The binder covered a mostly helical surface of 2-hydroxychromene-2-carboxylate isomerase, where nonpolar patches lie among charged side chains and loops with exposed backbone. All structures and outcomes here came from prediction, and real binding may differ.

Target sequence: MILKKVKCFFNFRSPYAYLGVKKAIEENIDMEFFPLCYMPKEIVEFFVKASGNEYKRSYLYLDCERLFKQIGIENVGDILSKEANWPKVHAAWLSANDNGLGNDFMMEAFNQRWHQKNDLGHTEIISNICEKIGFSSDTALSAMDDKDFDDRLKSYTKIMRKYKVFGVATFVYEGEIFWGQDRVYALKDKINE

Starting design, a 63-residue minibinder with three helices: MSDDETDDQVIMSFFDLLDDLAPNNDDDIFSFSEILSLFREAMRRRGNDDDDLFENLLSVFLR

Folding the sequences together gives this model.
Amino acid sequence: MILKKVKCFFNFRSPYAYLGVKKAIEENIDMEFFPLCYMPKEIVEFFVKASGNEYKRSYLYLDCERLFKQIGIENVGDILSKEANWPKVHAAWLSANDNGLGNDFMMEAFNQRWHQKNDLGHTEIISNICEKIGFSSDTALSAMDDKDFDDRLKSYTKIMRKYKVFGVATFVYEGEIFWGQDRVYALKDKINE
Amino acid sequence: MSDDETDDQVIMSFFDLLDDLAPNNDDDIFSFSEILSLFREAMRRRGNDDDDLFENLLSVFLR
Repeated sequence: MILKKVKCFFNFRSPYAYLGVKKAIEENIDMEFFPLCYMPKEIVEFFVKASGNEYKRSYLYLDCERLFKQIGIENVGDILSKEANWPKVHAAWLSANDNGLGNDFMMEAFNQRWHQKNDLGHTEIISNICEKIGFSSDTALSAMDDKDFDDRLKSYTKIMRKYKVFGVATFVYEGEIFWGQDRVYALKDKINE
Repeated sequence: MSDDETDDQVIMSFFDLLDDLAPNNDDDIFSFSEILSLFREAMRRRGNDDDDLFENLLSVFLR
């Protein structure tokens, strides 16, 4: 009997995407990964309308710091302030994924950003990731500037709309959606039913 | 003008900028970099330099 894979929507920017993916891997959940580095206009408008609450902002940073502290990582504020050309970072991942190394790339990129506090916006860091996982740096860097890869990244908004995904990490199992690192236990319970 | 009214004007200006960039239905998607750039421009057009408003925007996209 072939078990259905979980769809996992992630990105490299979000601390909660990393925490969710890490927890799901620790729970031995078999996943197919979908990069969300583009957002539909209606989702952007929804989040921008919600952006005026300083109390929620303070809570999210507090919650992020305490969750990272539980896994031995402190002071993530500096790396959270560093923005990259996120589509280019995910294009590098997509090229590795095309060659069967997507999971390896993803986990090393998370290591670089969250454990090593390195800026994924630097091509030197992307090259280091490739070297560590045995993937071609030239292939990854070429994908970062390739319109066809960028178009593929944009196309993931179609499946995002299909499953009504609005944030990361989000897991989809047999059409049921689980949003956030704090829902991985419910996802695992559902899989084991 | 209250801070809430000024913030609303920035948000409305941001929506106008989104509409200008994505007049076609199939082009109604944005990268995070584009969102930040447009929000900075909306703030600039309204003379709003409130760092808390921008930080609130950054925080809602953490999840």

Each step modified the best design so far and was compared with it. Substituted residues always belong to the binder.

Step 1 was F30->Y/I35->V. Loop residue F30 shared a backbone hydrogen bond with target M39 and leaned on target K41, while I35, in helix 2, touched target V44. Computed binding stayed about level, and neither substitution was kept. Y30 retained its contacts and added target V44, which V35 also reached, so these similar side chains apparently did the same jobs.

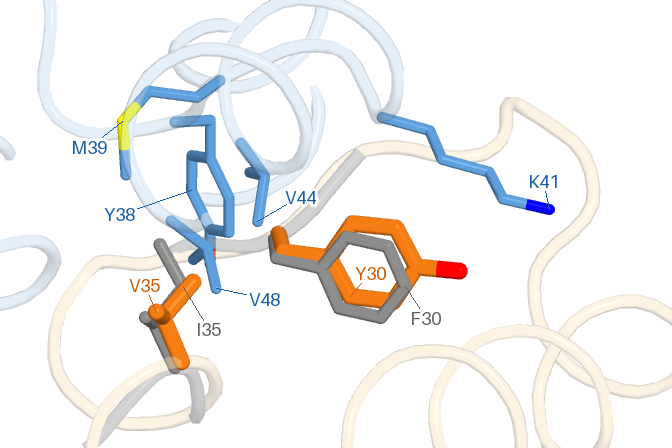
F30->Y/I35->V near target M39, K41 and V44, with old side chains gray, new ones orange and target residues blue. Here and below, any dashes link polar atoms that lie close in one sampled model; a bond that most other predictions lack is treated as absent in the text.

Step 2, A22->L/F30->L, changed a helix 1 alanine that only grazed target K41, along with the loop phenylalanine resting on that lysine. By the model, the design was about as likely to bind, and it was set aside. Both leucines lay against target K41, and the bond to target M39 survived, as suits an interaction made through backbone.

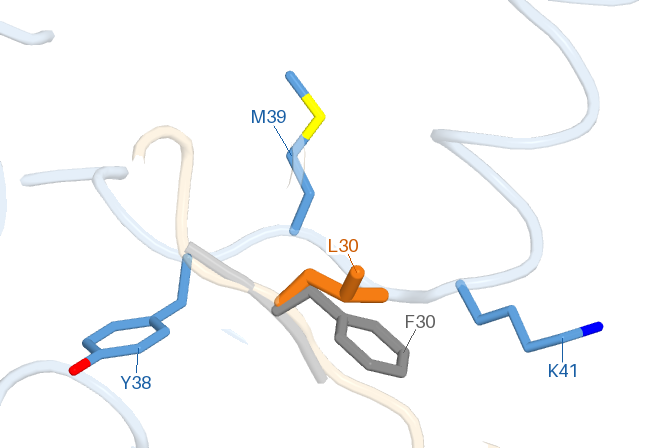
F30->L beside target Y38, M39 and K41.

Step 3 tried D52->W/F61->V in helix 3. D52 formed a salt bridge with target R57 near the like charge of target E54. F61 sat against target M39 and F47, its backbone bonded to target R13. The pair was expected to hurt and was dropped. W52 hardly reached the target, and V61 touched only target P15. Losing the ring's nonpolar contacts is a plausible cause, though the lost salt bridge may have contributed.

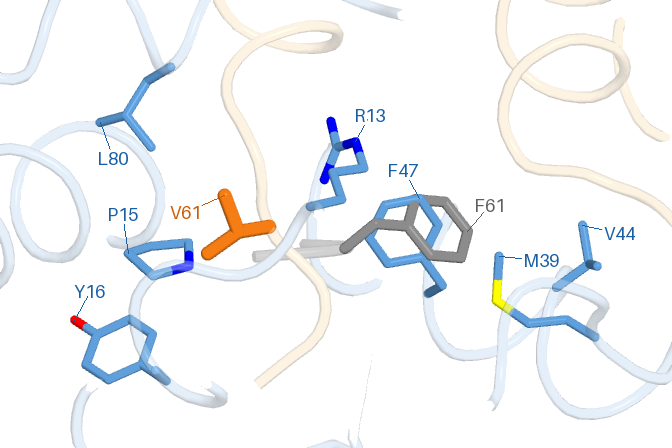
F61->V among target R13, P15, M39 and F47.

In step 4, L36->V shortened a helix 2 side chain resting on target E83. It was expected to make little difference, so leucine stayed. Valine still touched that glutamate, suggesting the contact did not need leucine's length.

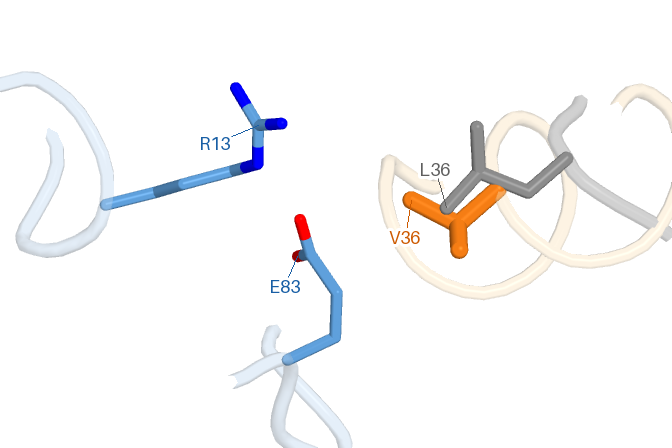
L36->V beside target R13 and E83.

Step 5 was D28->Y, at a loop residue whose backbone bonded to that of target K41. Computed binding hardly moved, and the tyrosine was not adopted. Y28 merely brushed target P40 and K41 and lacked the bond, which may therefore have been dispensable.

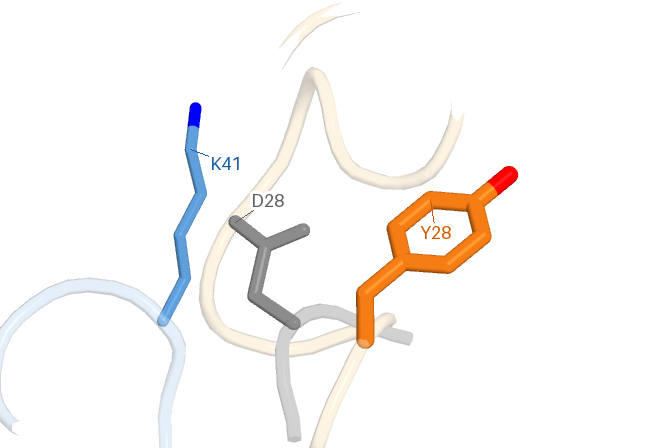
D28->Y next to target K41.

Step 6, S59->D, altered a helix 3 serine tucked against target R57 and Y61. Computed binding went down, so serine remained. D59 kept both contacts and gained a salt bridge with target R57, but binder L62 lost touch with target Y61, and binder R63 stopped packing against target W179. The new charge pair may have come at the cost of the C-terminus's fit.

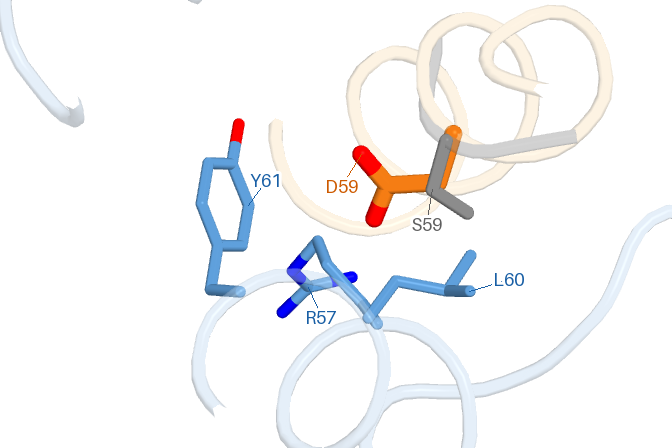
D59 from S59->D, with target R57, L60 and Y61.

Step 7 combined N56->I/S59->G in helix 3, where N56 hydrogen-bonded to target R57 and S59 lay against target R57 and Y61. This design was less likely to bind, by the model, and was discarded. I56 offered the arginine only nonpolar contact, G59 made a backbone bond to target Y61, and binder D52 and E55 lost their contacts with target R57. Either fewer polar partners for the arginine or glycine's tendency to loosen helices could be responsible.

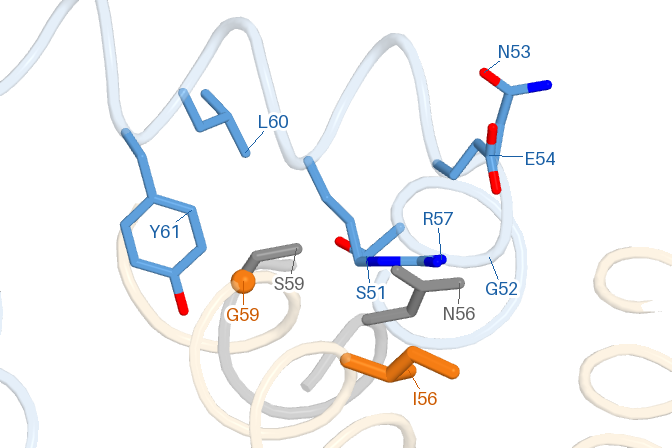
N56->I/S59->G near target E54, R57 and Y61.

Step 8 made S31->V just before helix 2, where the serine touched target Y38 and P87. The substitution was expected to hurt and was not kept. Valine touched the same residues, so its own contacts do not explain the result. Nearby, binder I29 lost target P40 and binder F32 lost target W86, hinting that the loop had shifted.

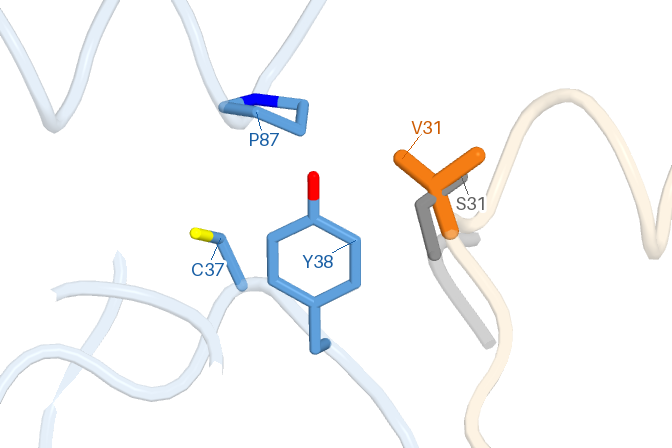
S31->V beside target C37, Y38 and P87.

In step 9, L62->S replaced a leucine at the end of helix 3 that nestled against target P15 and Y61 and bonded through its backbone to target S14. Computed binding fell, and leucine was retained. Serine preserved the bond but touched target L60 in place of the two rings. A small polar group probably filled this nonpolar spot poorly.

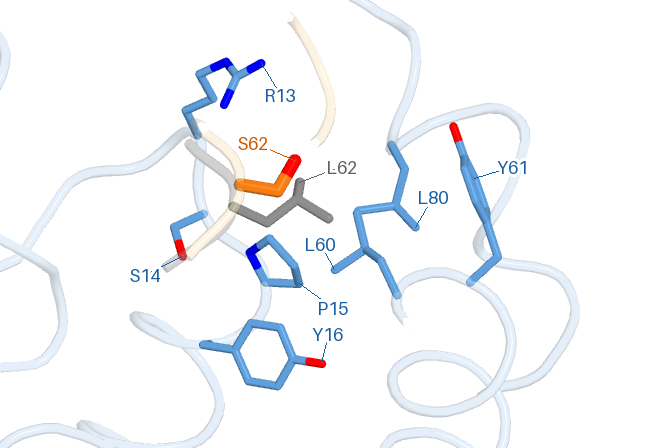
L62->S among target S14, P15, L60 and Y61.

Step 10 was I29->Y/F32->Y. Loop residue I29 spanned target Y38, M39, P40, K154 and T157, and F32, in helix 2, met target R13, E83 and W86. The model rated binding about equally likely, leaving the best design so far unchanged. Y29 gave up target M39 and P40, and Y32 gave up target E83. The remaining contacts apparently sufficed.

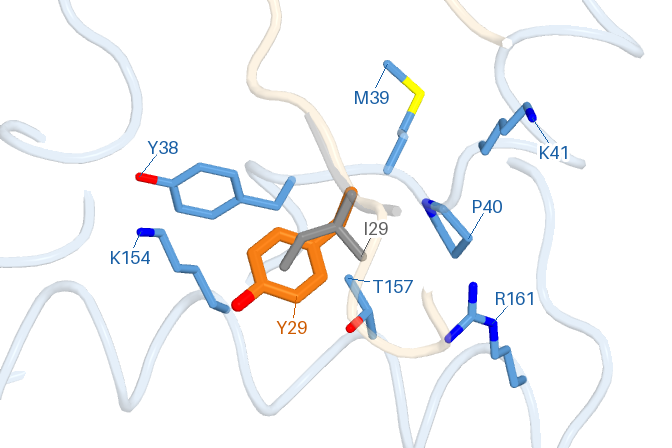
I29->Y near target Y38, K154 and T157.

Step 11 paired L36->F/R63->I. L36 touched target E83. The terminal R63 lay against target Y16 and W179, made backbone bonds with target V168 and W179, and formed a salt bridge with target D182. Computed binding went up, and both substitutions were carried forward. F36 reached target R13 as well as E83. I63 lost the salt bridge and, in this structure, the bond to target W179, but held its other contacts. An aromatic ring can lie favorably against arginine, and isoleucine suits aromatic neighbors, so either change could have helped.

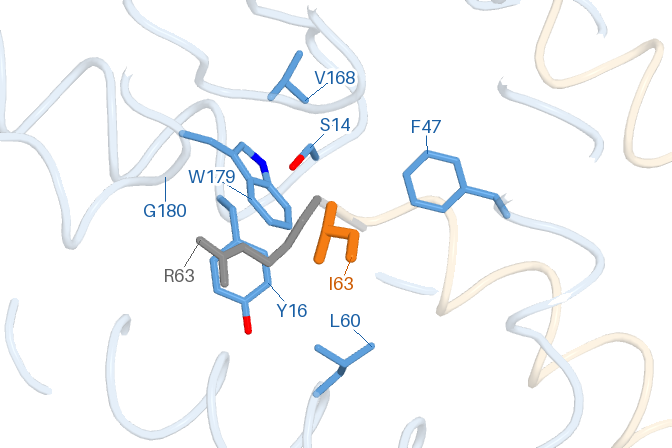
R63->I among target Y16, V168 and W179.

Step 12 tried L18->R/I29->L. L18, in helix 1, rested on target K41, and I29 lay across target Y38 through P40, K154 and T157. The design was far less likely to bind, by the model, and was abandoned. R18 found no lasting contact, binder D19 lost its salt bridge with target K41, and L29 kept most of isoleucine's partners. Placing a positive charge beside that lysine seems the likelier cause, although it was never tested alone.

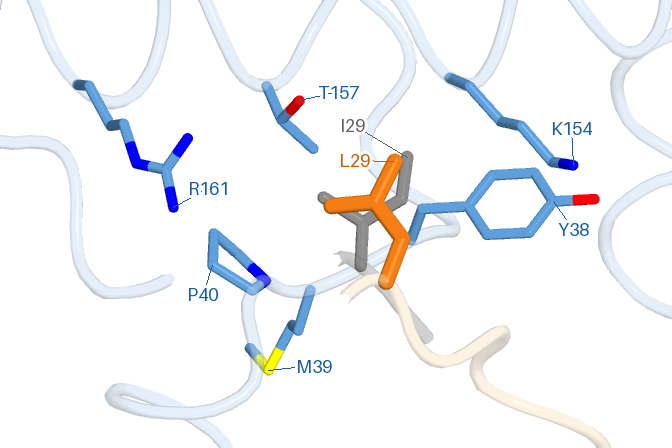
I29->L near target Y38, P40, K154 and T157.

Step 13 was F15->L/L58->K. F15, in helix 1, covered target E45, V48 and K49, while L58, in helix 3, made a backbone bond to target R13. The pair was expected to help and became part of the best design so far. L15 still touched target E45 and K49. K58 kept the bond, added one to the backbone of target S81 and lay against target E83. Lysine's reach and charge plausibly suit that acidic spot, but the credit cannot be divided between the substitutions.

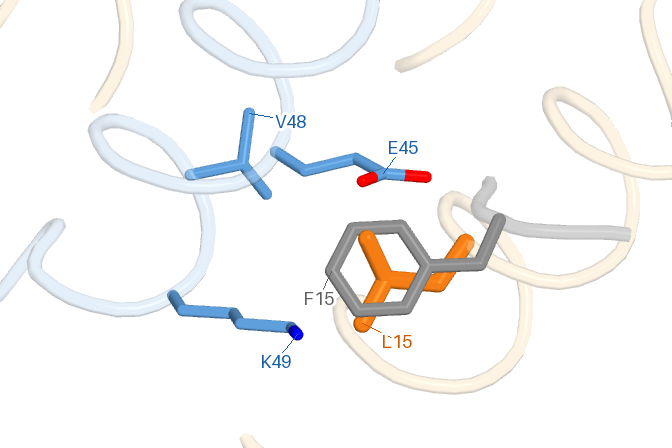
F15->L beside target E45, V48 and K49.

Step 14, I29->D/S31->T, returned to the loop, where I29 touched target Y38, M39, K154 and T157, and S31 touched target Y38. Computed binding was essentially unchanged, and neither was adopted. D29 hydrogen-bonded to target T157 and formed a salt bridge with target R161, perhaps offsetting lost packing. T31 touched target Y38 and P87 and, unlike valine, preserved a hydroxyl, which may matter here.

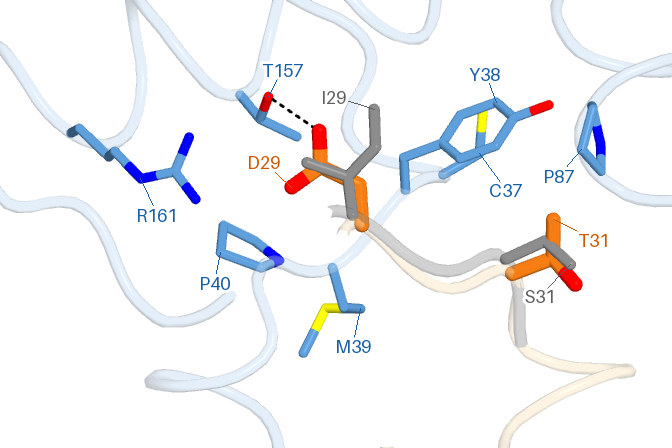
I29->D/S31->T near target Y38, P87, T157 and R161.

Step 15 made P23->K in helix 1, at a proline with no persistent target contact. Computed binding rose, and the lysine was kept. It made no persistent contact either, so direct interactions do not explain the gain. Removing proline may have steadied the helix or eased the path of the following loop.

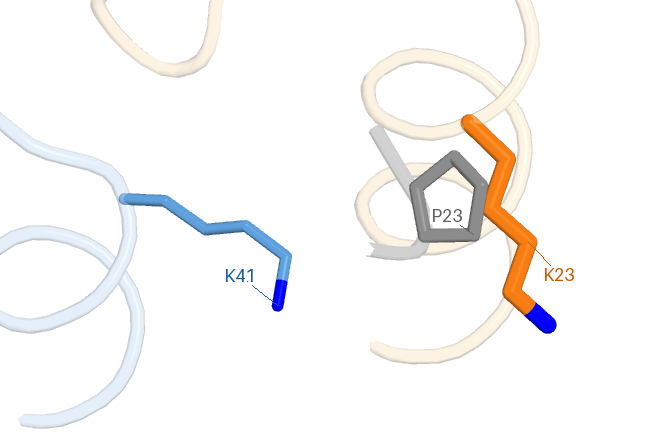
P23->K with target K41.

The best design overall carried F15->L/P23->K/L36->F/L58->K/R63->I and was far more likely to bind than the start, by the model.

Final design: MSDDETDDQVIMSFLDLLDDLAKNNDDDIFSFSEIFSLFREAMRRRGNDDDDLFENLKSVFLI

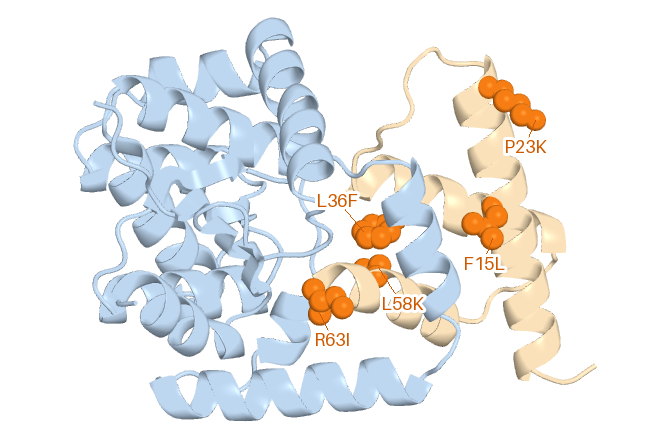
The final complex, with the target pale blue, the binder pale orange and the changed side chains as orange spheres.

For this target, the predictions favor nonpolar coverage of its V44, F47 and V48, supplied by binder I11, F14, L18, I35, F39, V60 and F61. They also favor leucine at binder 62 against target P15, and backbone bonds from binder 58, 61, 62 and 63 to target R13, S14, V168 and W179. Aromatic rings at binder 32 and 36 fit beside target R13, lysine at 58 beside target E83, and isoleucine at 63 against target Y16 and W179, though those gains came from paired substitutions. Around target R57, the predictions favor keeping binder D52, N56 and S59. Binder 29 and 30 tolerated varied side chains, and binder 23 did better with lysine than proline.

The changes to avoid, on the same predictions, are serine at binder 62, aspartate at 59 and valine at 31. Paired trials also cast doubt on shrinking binder F61, on glycine at 59 and especially on arginine at 18, next to target K41.